Scientist: The target is pyrroloquinoline quinone biosynthesis protein PqqD from Brachybacterium: MTRYRLRPLVSDWDGEDLWVGALPHGPITRIQGVGALVLELLAETPDRAASPAELADRLRQEVEDVPEDAEQIITVFLAELDMGGILETIEEDAA

The starting nanobody, numbered sequentially along its chain, is: EVQLVESGGGLVQPGGSLRLSCAASGFDFGEASMYWVRQAPGKGLEWVSEIDQDTGETKYPDSVKGRFTISRDNAKNTLYLQMNSLRPEDTAVYYCAKEEKMRFIKLIDYRGQGTLVTVSS

Co-folded model of the target and the binder:
């Protein structure tokens, strides 16, 4: 199971999207509405790290009408953020 | 292969003007929103201009609004940044960048070596 940790970043809201820049450098990522909430939930975790399953569970605690496939959606979203350089993958040994 | 090649930088006095060019290849230029970003010495990247390929709308942060103008020439696959009323704080390496639309995010990915603009007396 893949877990991600949030890397150092700066962010700013432009009134429509969240703009996120990885520190010290990297591509700039623009994130729309609900994705910004998922990023905030990750930032609130201990160690600023979570798996897609953990974030889906947290999202279900925070909002109504979360899709049944939220874990799969979050999986793709986090993989995209990882390509943007604002996450780091935490590898776990298989038991 | 996507290539973005910036040119037109140089040394200019405060109040002067420069026009930057970005030659683009390896993608459908007409289908991509384009950006200029800059990196001042010792600082992070700053977005300075956007042109939306669907609407043609241009956007600028307050720091450059009214002084900088982004434009494009689709026949030449070239992006431009007209910079007027230049100030010492505009000194930076300027990069053009292509928007990469993904399923949930948009990446603004710069790939060129950039072009240095130095504004100094």
């Amino acid at each position: 199971m893949t877990r991600y940790r949030l890397r150092p970043l700066v962010s700013d809201w432009d009134g429509e999207d969240l703009w996120v820049g990885a520190l010290p450098h990297g591509p700039i990522t623009r994130i729309q509405g609900v994705g910004a909430l998922v990023l905030e939930l990750l930032a609130e975790t201990p160690d600023r790290a979570a798996s897609p399953a953990e974030l889906a569970d947290r999202l279900r605690q925070e909002v109504e009408d979360v899709p049944e496939d939220a874990e799969q959606i979050i999986t793709v979203f986090l993989a995209e953020l990882d390509m943007g350089g604002i996450l780091e993958t935490i590898e776990e040994d298989a038991a | 292969e996507v290539q973005l090649v910036e040119s037109g930088g140089g040394l200019v006095q405060p109040g002067g003007s420069l026009r930057l060019s970005c030659a683009a290849s390896g993608f459908d230029f007409g289908e991509a929103s384009m950006y200029w970003v800059r990196q001042a010495p010792g600082k992070g990247l700053e977005w300075v201009s956007e042109i939306d390929q669907d609407t043609g709308e241009t956007k600028y942060p307050d720091s450059v609004k009214g002084r900088f103008t982004i434009s494009r020439d689709n026949a030449k696959n070239t992006l431009y940044l007209q910079m007027n009323s230049l100030r010492p704080e505009d000194t930076a390496v300027y990069y053009c960048a292509k928007e990469e639309k993904m399923r949930f995010i948009k990446l603004i990915d710069y790939r060129g070596q950039g072009t240095l603009v130095t504004v100094s007396s």

Colleague: Every structure and outcome here comes from computed predictions of the interface, not from measurement.

Scientist: The first trial changes the binder's CDR3 loop, with R to K at position 103 and F to V at position 104. R103 touches target V76, F104 lies against target I73, V76, F77 and E80, and both backbones hydrogen-bond to E80. What happens?

Colleague: Predicted affinity decreases, so the starting design remains the incumbent. The variant has no reliable pose, but valine probably covers less of that largely hydrophobic helix surface than phenylalanine does.

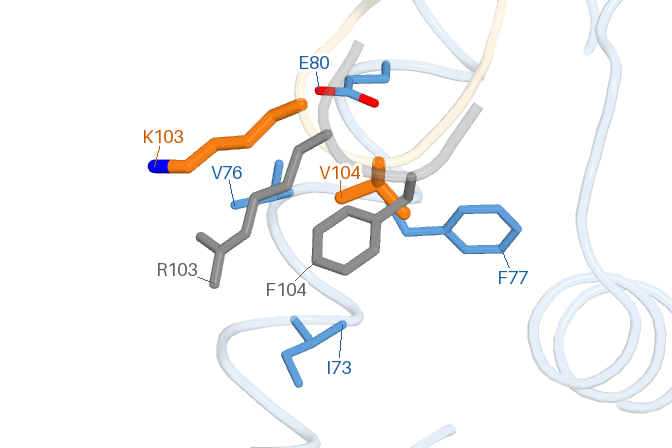
R to K at position 103 and F to V at position 104, old side chains gray and new orange, with target I73, V76, F77 and E80 in blue. Throughout, dashed lines are the polar contacts of just the one model drawn; the text follows the consensus of the predictions, so the two can differ.

Scientist: What about E to Y at position 50 in CDR2 and I to V at position 105 in CDR3? E50 forms a salt bridge with target R30, while I105 contacts target T29, F77, E80 and L81.

Colleague: The predicted effect is positive, and both replacements carry forward. Y50 only grazes target W19 and R30. V105 still touches T29 and F77 and keeps the backbone hydrogen bond to E80. With a salt bridge and some packing gone, the contacts don't explain the gain.

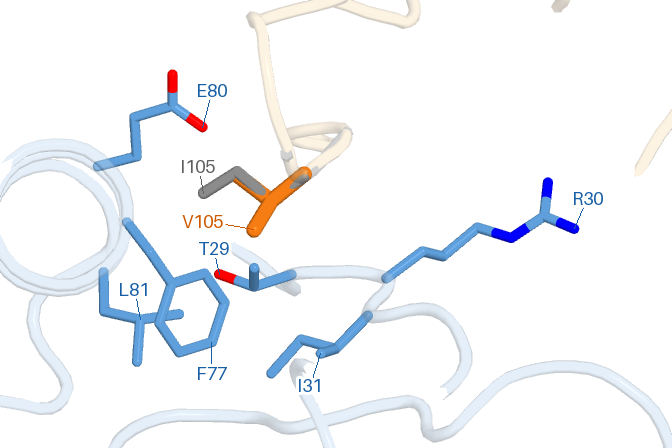
I to V at position 105, with target T29, F77, E80 and L81.

Scientist: Next come M to R at position 102 and I to D at position 108, both in CDR3. M102 rests against target E80 and M83. I108 touches target I28 and R30, pairing its backbone with that of I28.

Colleague: This is expected to be a much weaker binder, and the incumbent stays. No dependable pose emerges. Placing a charged aspartate against hydrophobic I28 is plausibly costly, though the arginine may contribute.

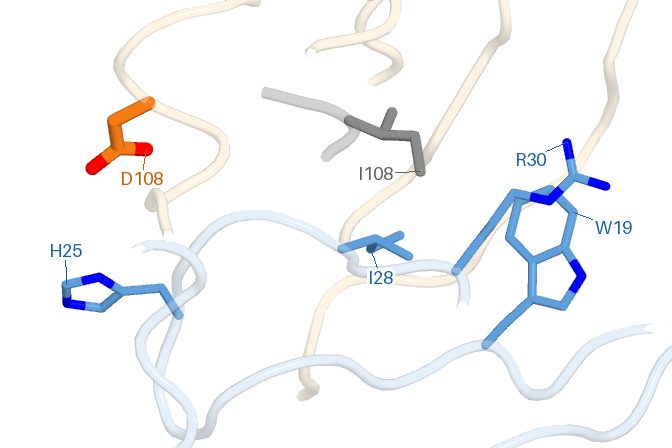
I to D at position 108, laid onto the earlier design's pose, with target W19, I28 and R30.

Scientist: And V to L at position 105 with I to F at position 108? The valine sits against target T29 and F77, the isoleucine against target I28 and R30.

Colleague: Predicted affinity decreases sharply, so neither is kept. The new contacts are uncertain, but both replacements are hydrophobic, which suggests that size and shape matter at one or both sites.

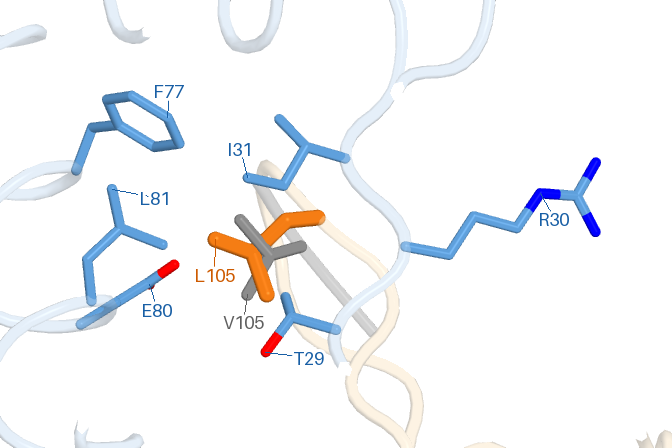
V to L at position 105, with target T29, F77 and L81.

Scientist: Take K to N at position 59 in CDR2 and I to Y at position 108. K59 forms salt bridges with target D14 and E16, though it lies near the positive target R30. I108 contacts target I28 and R30.

Colleague: The predicted effect is strongly negative, and the pair is dropped. The variant cannot be placed reliably. Asparagine cannot supply the lysine's charge, and tyrosine may be too bulky beside I28.

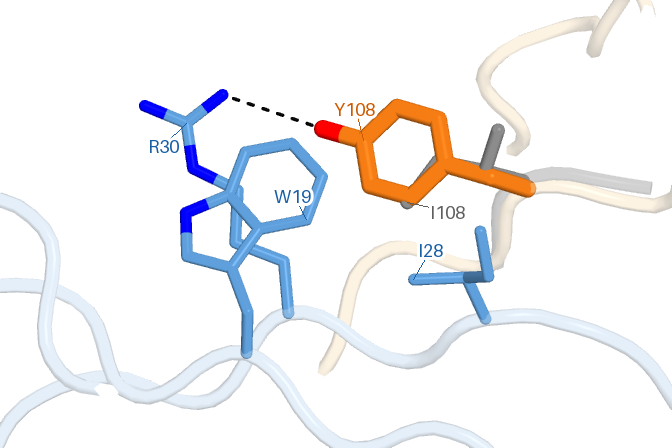
I to Y at position 108, with target W19, I28 and R30.

Scientist: How about E to D at position 99 and L to T at position 107, in CDR3? E99 pairs with the charge of target R30, and L107 touches target T29 and M83.

Colleague: A much weaker binder is expected, leaving the incumbent in place. With no trustworthy pose, I can only infer that the shorter aspartate reaches R30 poorly, or that threonine offers M83 too little hydrophobic surface.

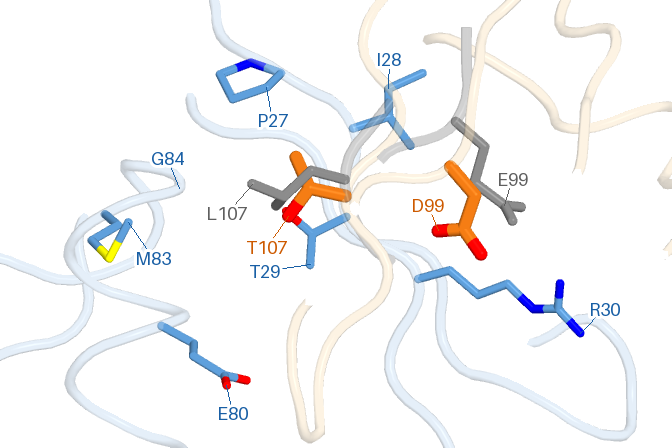
E to D at position 99 and L to T at position 107, with target T29, R30 and M83.

Scientist: Another trial has Y to S at position 50 and K to W at position 106 in CDR3. Y50 brushes target W19 and R30. K106 pairs backbones with R30, bringing their positive charges close.

Colleague: Predicted affinity decreases greatly, and both are discarded. The pose is unresolved. Removing the charge evidently isn't enough here: tryptophan may be too large, or the tyrosine may matter more than its light contacts suggest.

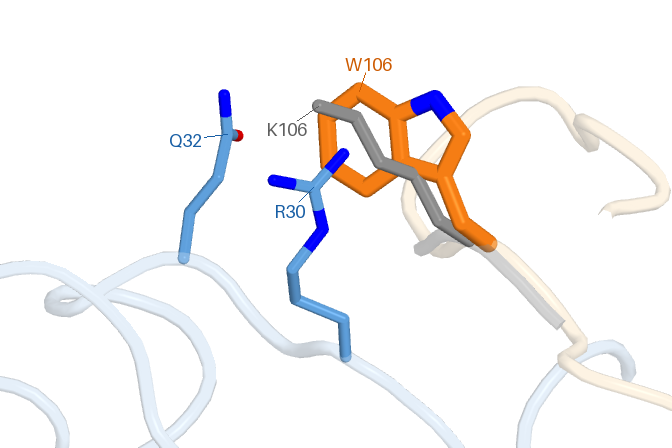
K to W at position 106, with target R30 and Q32.

Scientist: Now Y to G at position 35 in CDR1, Y to G at position 50, and Y to R at position 110 in CDR3. Y35 lies against target W19 and hydrogen-bonds to target R30, Y50 grazes both, and Y110 skims target H25 and G26.

Colleague: The predicted effect is negative and large, so the incumbent holds. There is no secure pose, but the glycines would remove aromatic surface around W19 and R30 and might loosen the nanobody's own strands.

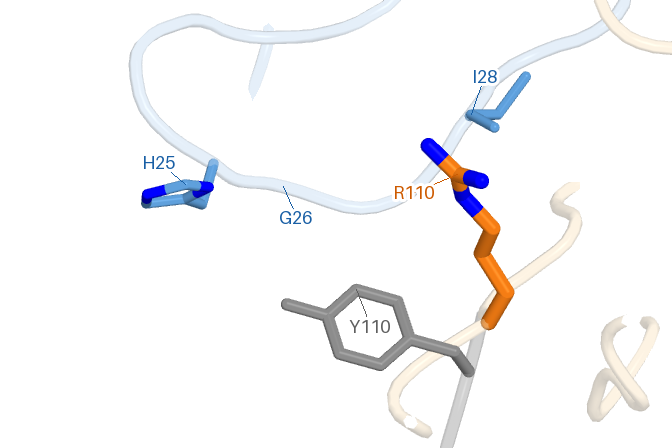
Y to R at position 110, with target H25, G26 and I28.

Scientist: What of M to R at position 102, V to H at position 105 and L to H at position 107? On the target, M102 touches E80 and M83, V105 touches T29 and F77, and L107 touches T29 and M83.

Colleague: That is expected to be a far weaker binder, and nothing carries forward. Its contacts can't be assigned. Making all three side chains more polar probably suits the surface around F77 and M83 poorly.

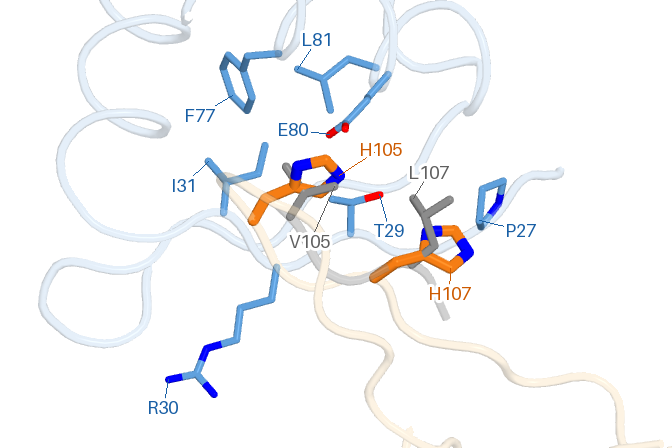
V to H at position 105 and L to H at position 107, with target P27, T29, F77 and E80.

Scientist: Then Y to W at position 50 and I to F at position 108? Y50 lightly meets target W19 and R30, while I108 rests on target I28 and R30.

Colleague: Predicted affinity decreases steeply, and the incumbent is unchanged. No convincing pose is found. Either larger side chain could crowd the region around R30.

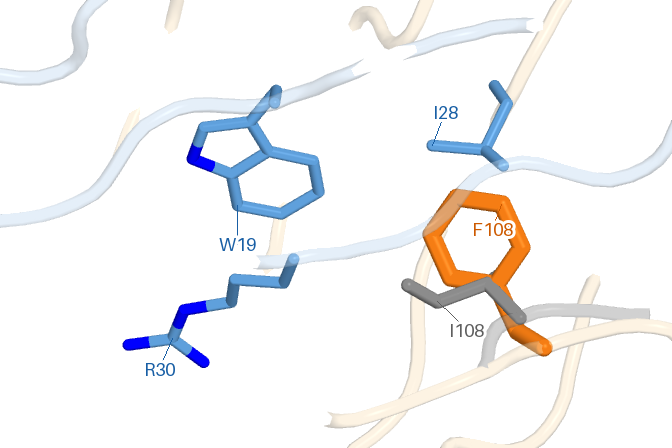
I to F at position 108, with target W19, I28 and R30.

Scientist: Consider K to Y at position 59 and V to Y at position 105. The lysine bridges to target D14 and E16, and the valine contacts target T29 and F77.

Colleague: The predicted effect is strongly negative, so both are set aside. The geometry is uncertain, but lost charge pairing at 59 and excess bulk at 105 are each plausible causes.

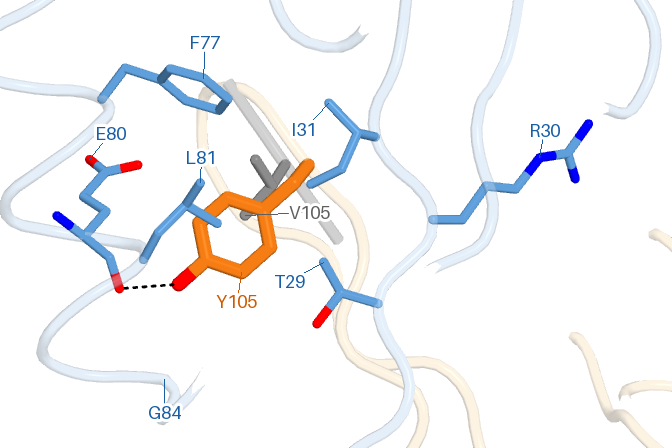
V to Y at position 105, with target T29, F77, E80 and L81.

Scientist: Next are K to H at position 106 and L to I at position 107. K106 pairs backbones with the like-charged target R30, and L107 leans on target T29 and M83.

Colleague: Predicted affinity increases greatly, making this the incumbent. H106 keeps the backbone bond and settles against R30, while I107 contacts target P27 and M83. Elsewhere, binder Q39 gains a hydrogen bond to target H25, and binder K59 a salt bridge to target D17. A mostly neutral histidine probably relieves repulsion without tryptophan's bulk, though the two replacements' contributions can't be separated.

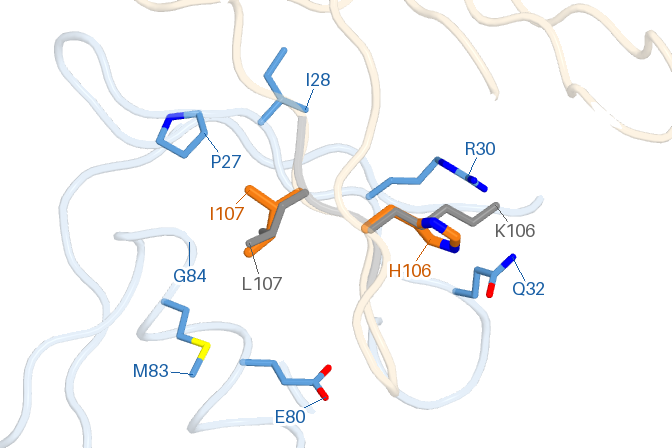
K to H at position 106 and L to I at position 107, with target P27, R30 and M83.

Scientist: What about V to I at position 105 and H to R at position 106? V105 touches target T29 and F77, and H106 lies against target R30.

Colleague: This is expected to be a weaker binder, so valine and histidine stay. I105 additionally reaches target E80 and L81, and binder I108 gains target W19. R106 keeps the backbone bond, but both it and binder K59 now put positive charge near R30. That repulsion may outweigh the added packing.

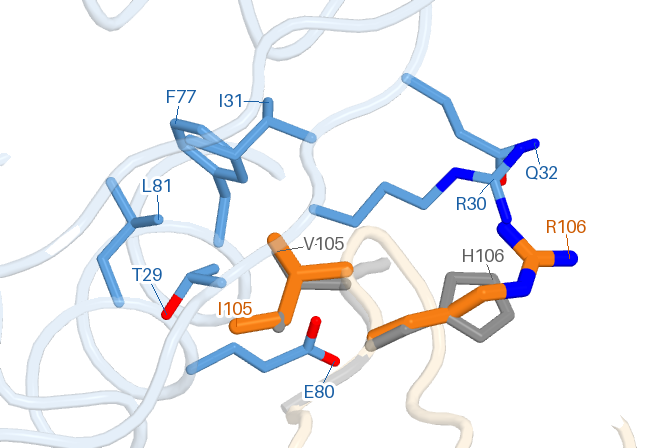
V to I at position 105 and H to R at position 106, with target R30, F77, E80 and L81.

Scientist: And M to G at position 102, I to Y at position 108 and D to L at position 109, all in CDR3? M102 contacts target E80 and M83, I108 target I28, and D109 target P27.

Colleague: Predicted affinity decreases by a wide margin, and none is retained. The variant lacks a credible pose. Lost methionine packing or crowding by tyrosine could be responsible, and the leucine's part is unknown.

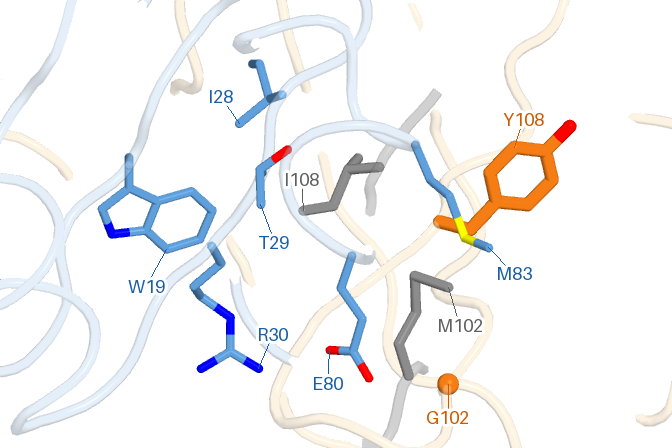
M to G at position 102 and I to Y at position 108, laid onto the earlier design's pose, with target W19, I28, E80 and M83.

Scientist: Now S to N at position 33 in CDR1, R to Q at position 103 and Y to H at position 110. In the incumbent, S33 and Y110 have no consistent target contact, and R103 hydrogen-bonds through its backbone to target E80.

Colleague: The predicted effect is positive, and all three join the incumbent. N33 grazes target R30, Q103 keeps the backbone bond, and H110 makes no lasting contact. Binder K59, V105 and I108 gain packing against target D14, L81 and W19, respectively. The interface may settle more snugly, but the replaced residues' own contacts don't explain why.

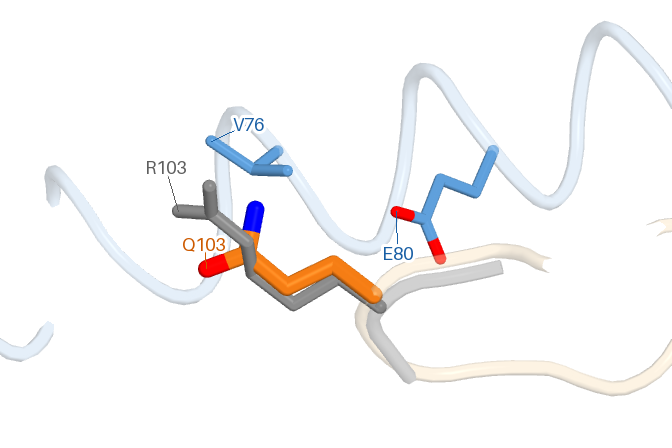
R to Q at position 103, with target V76 and E80.

Scientist: How do K to N at position 59 and I to L at position 108 fare? K59 forms salt bridges with target D14, E16 and D17. I108 touches target W19 and I28, pairing backbones with I28.

Colleague: A much weaker binder is expected, so the incumbent stands. L108 keeps those contacts, but N59 only brushes D14. Binder W47 loses target D12 and D14, and binder Y50 loses its packing against W19, although binder Q39 gains a hydrogen bond to the backbone of target P24. The lost salt bridges seem the likelier cause, but neither replacement is tested alone.

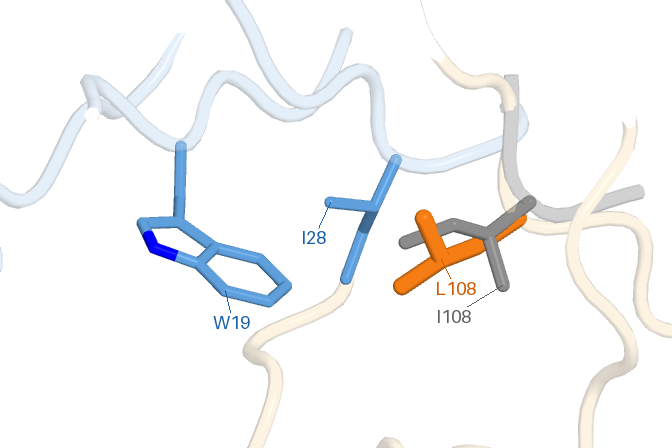
I to L at position 108, with target W19 and I28.

Scientist: Which design is best overall?

Colleague: The incumbent, carrying N33, Y50, Q103, V105, H106, I107 and H110, has a confidently modelled interface and is expected to be a much stronger binder than the start: EVQLVESGGGLVQPGGSLRLSCAASGFDFGEANMYWVRQAPGKGLEWVSYIDQDTGETKYPDSVKGRFTISRDNAKNTLYLQMNSLRPEDTAVYYCAKEEKMQFVHIIDHRGQGTLVTVSS

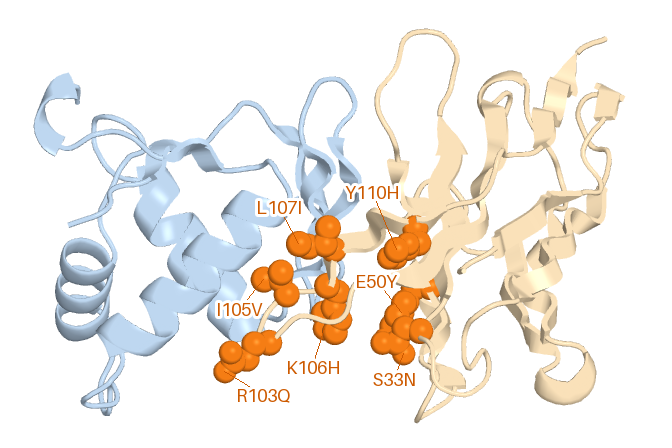
The whole final complex, target pale blue and binder pale orange, with side chains that differ from the start as orange spheres.

Scientist: So what does this target want from a binder?

Colleague: The predictions favor a CDR3 held by backbone hydrogen bonds, from positions 103 to 105 to target E80, from 106 to target R30, and from 108 to target I28. Hydrophobic side chains surround those bonds. Binder M102, F104, V105 and I107 cover the target's helical surface from I73 to G84, while I108 and framework V37, L45 and W47 cover target I28 and W19.

Around target R30, they favor hydrogen-bonding tyrosines at binder positions 35 and 50, glutamate at 99 and histidine at 106. Target D14, E16 and D17 suit a positive lysine at 59.

The replacements always come in groups, so individual preferences remain inferences. Still, the predictions argue against positive charge or great bulk at 106, rings or leucine at 105, rings or charge at 108, polar residues at 107, and giving up the aromatic ring at 104 or the charge at 59.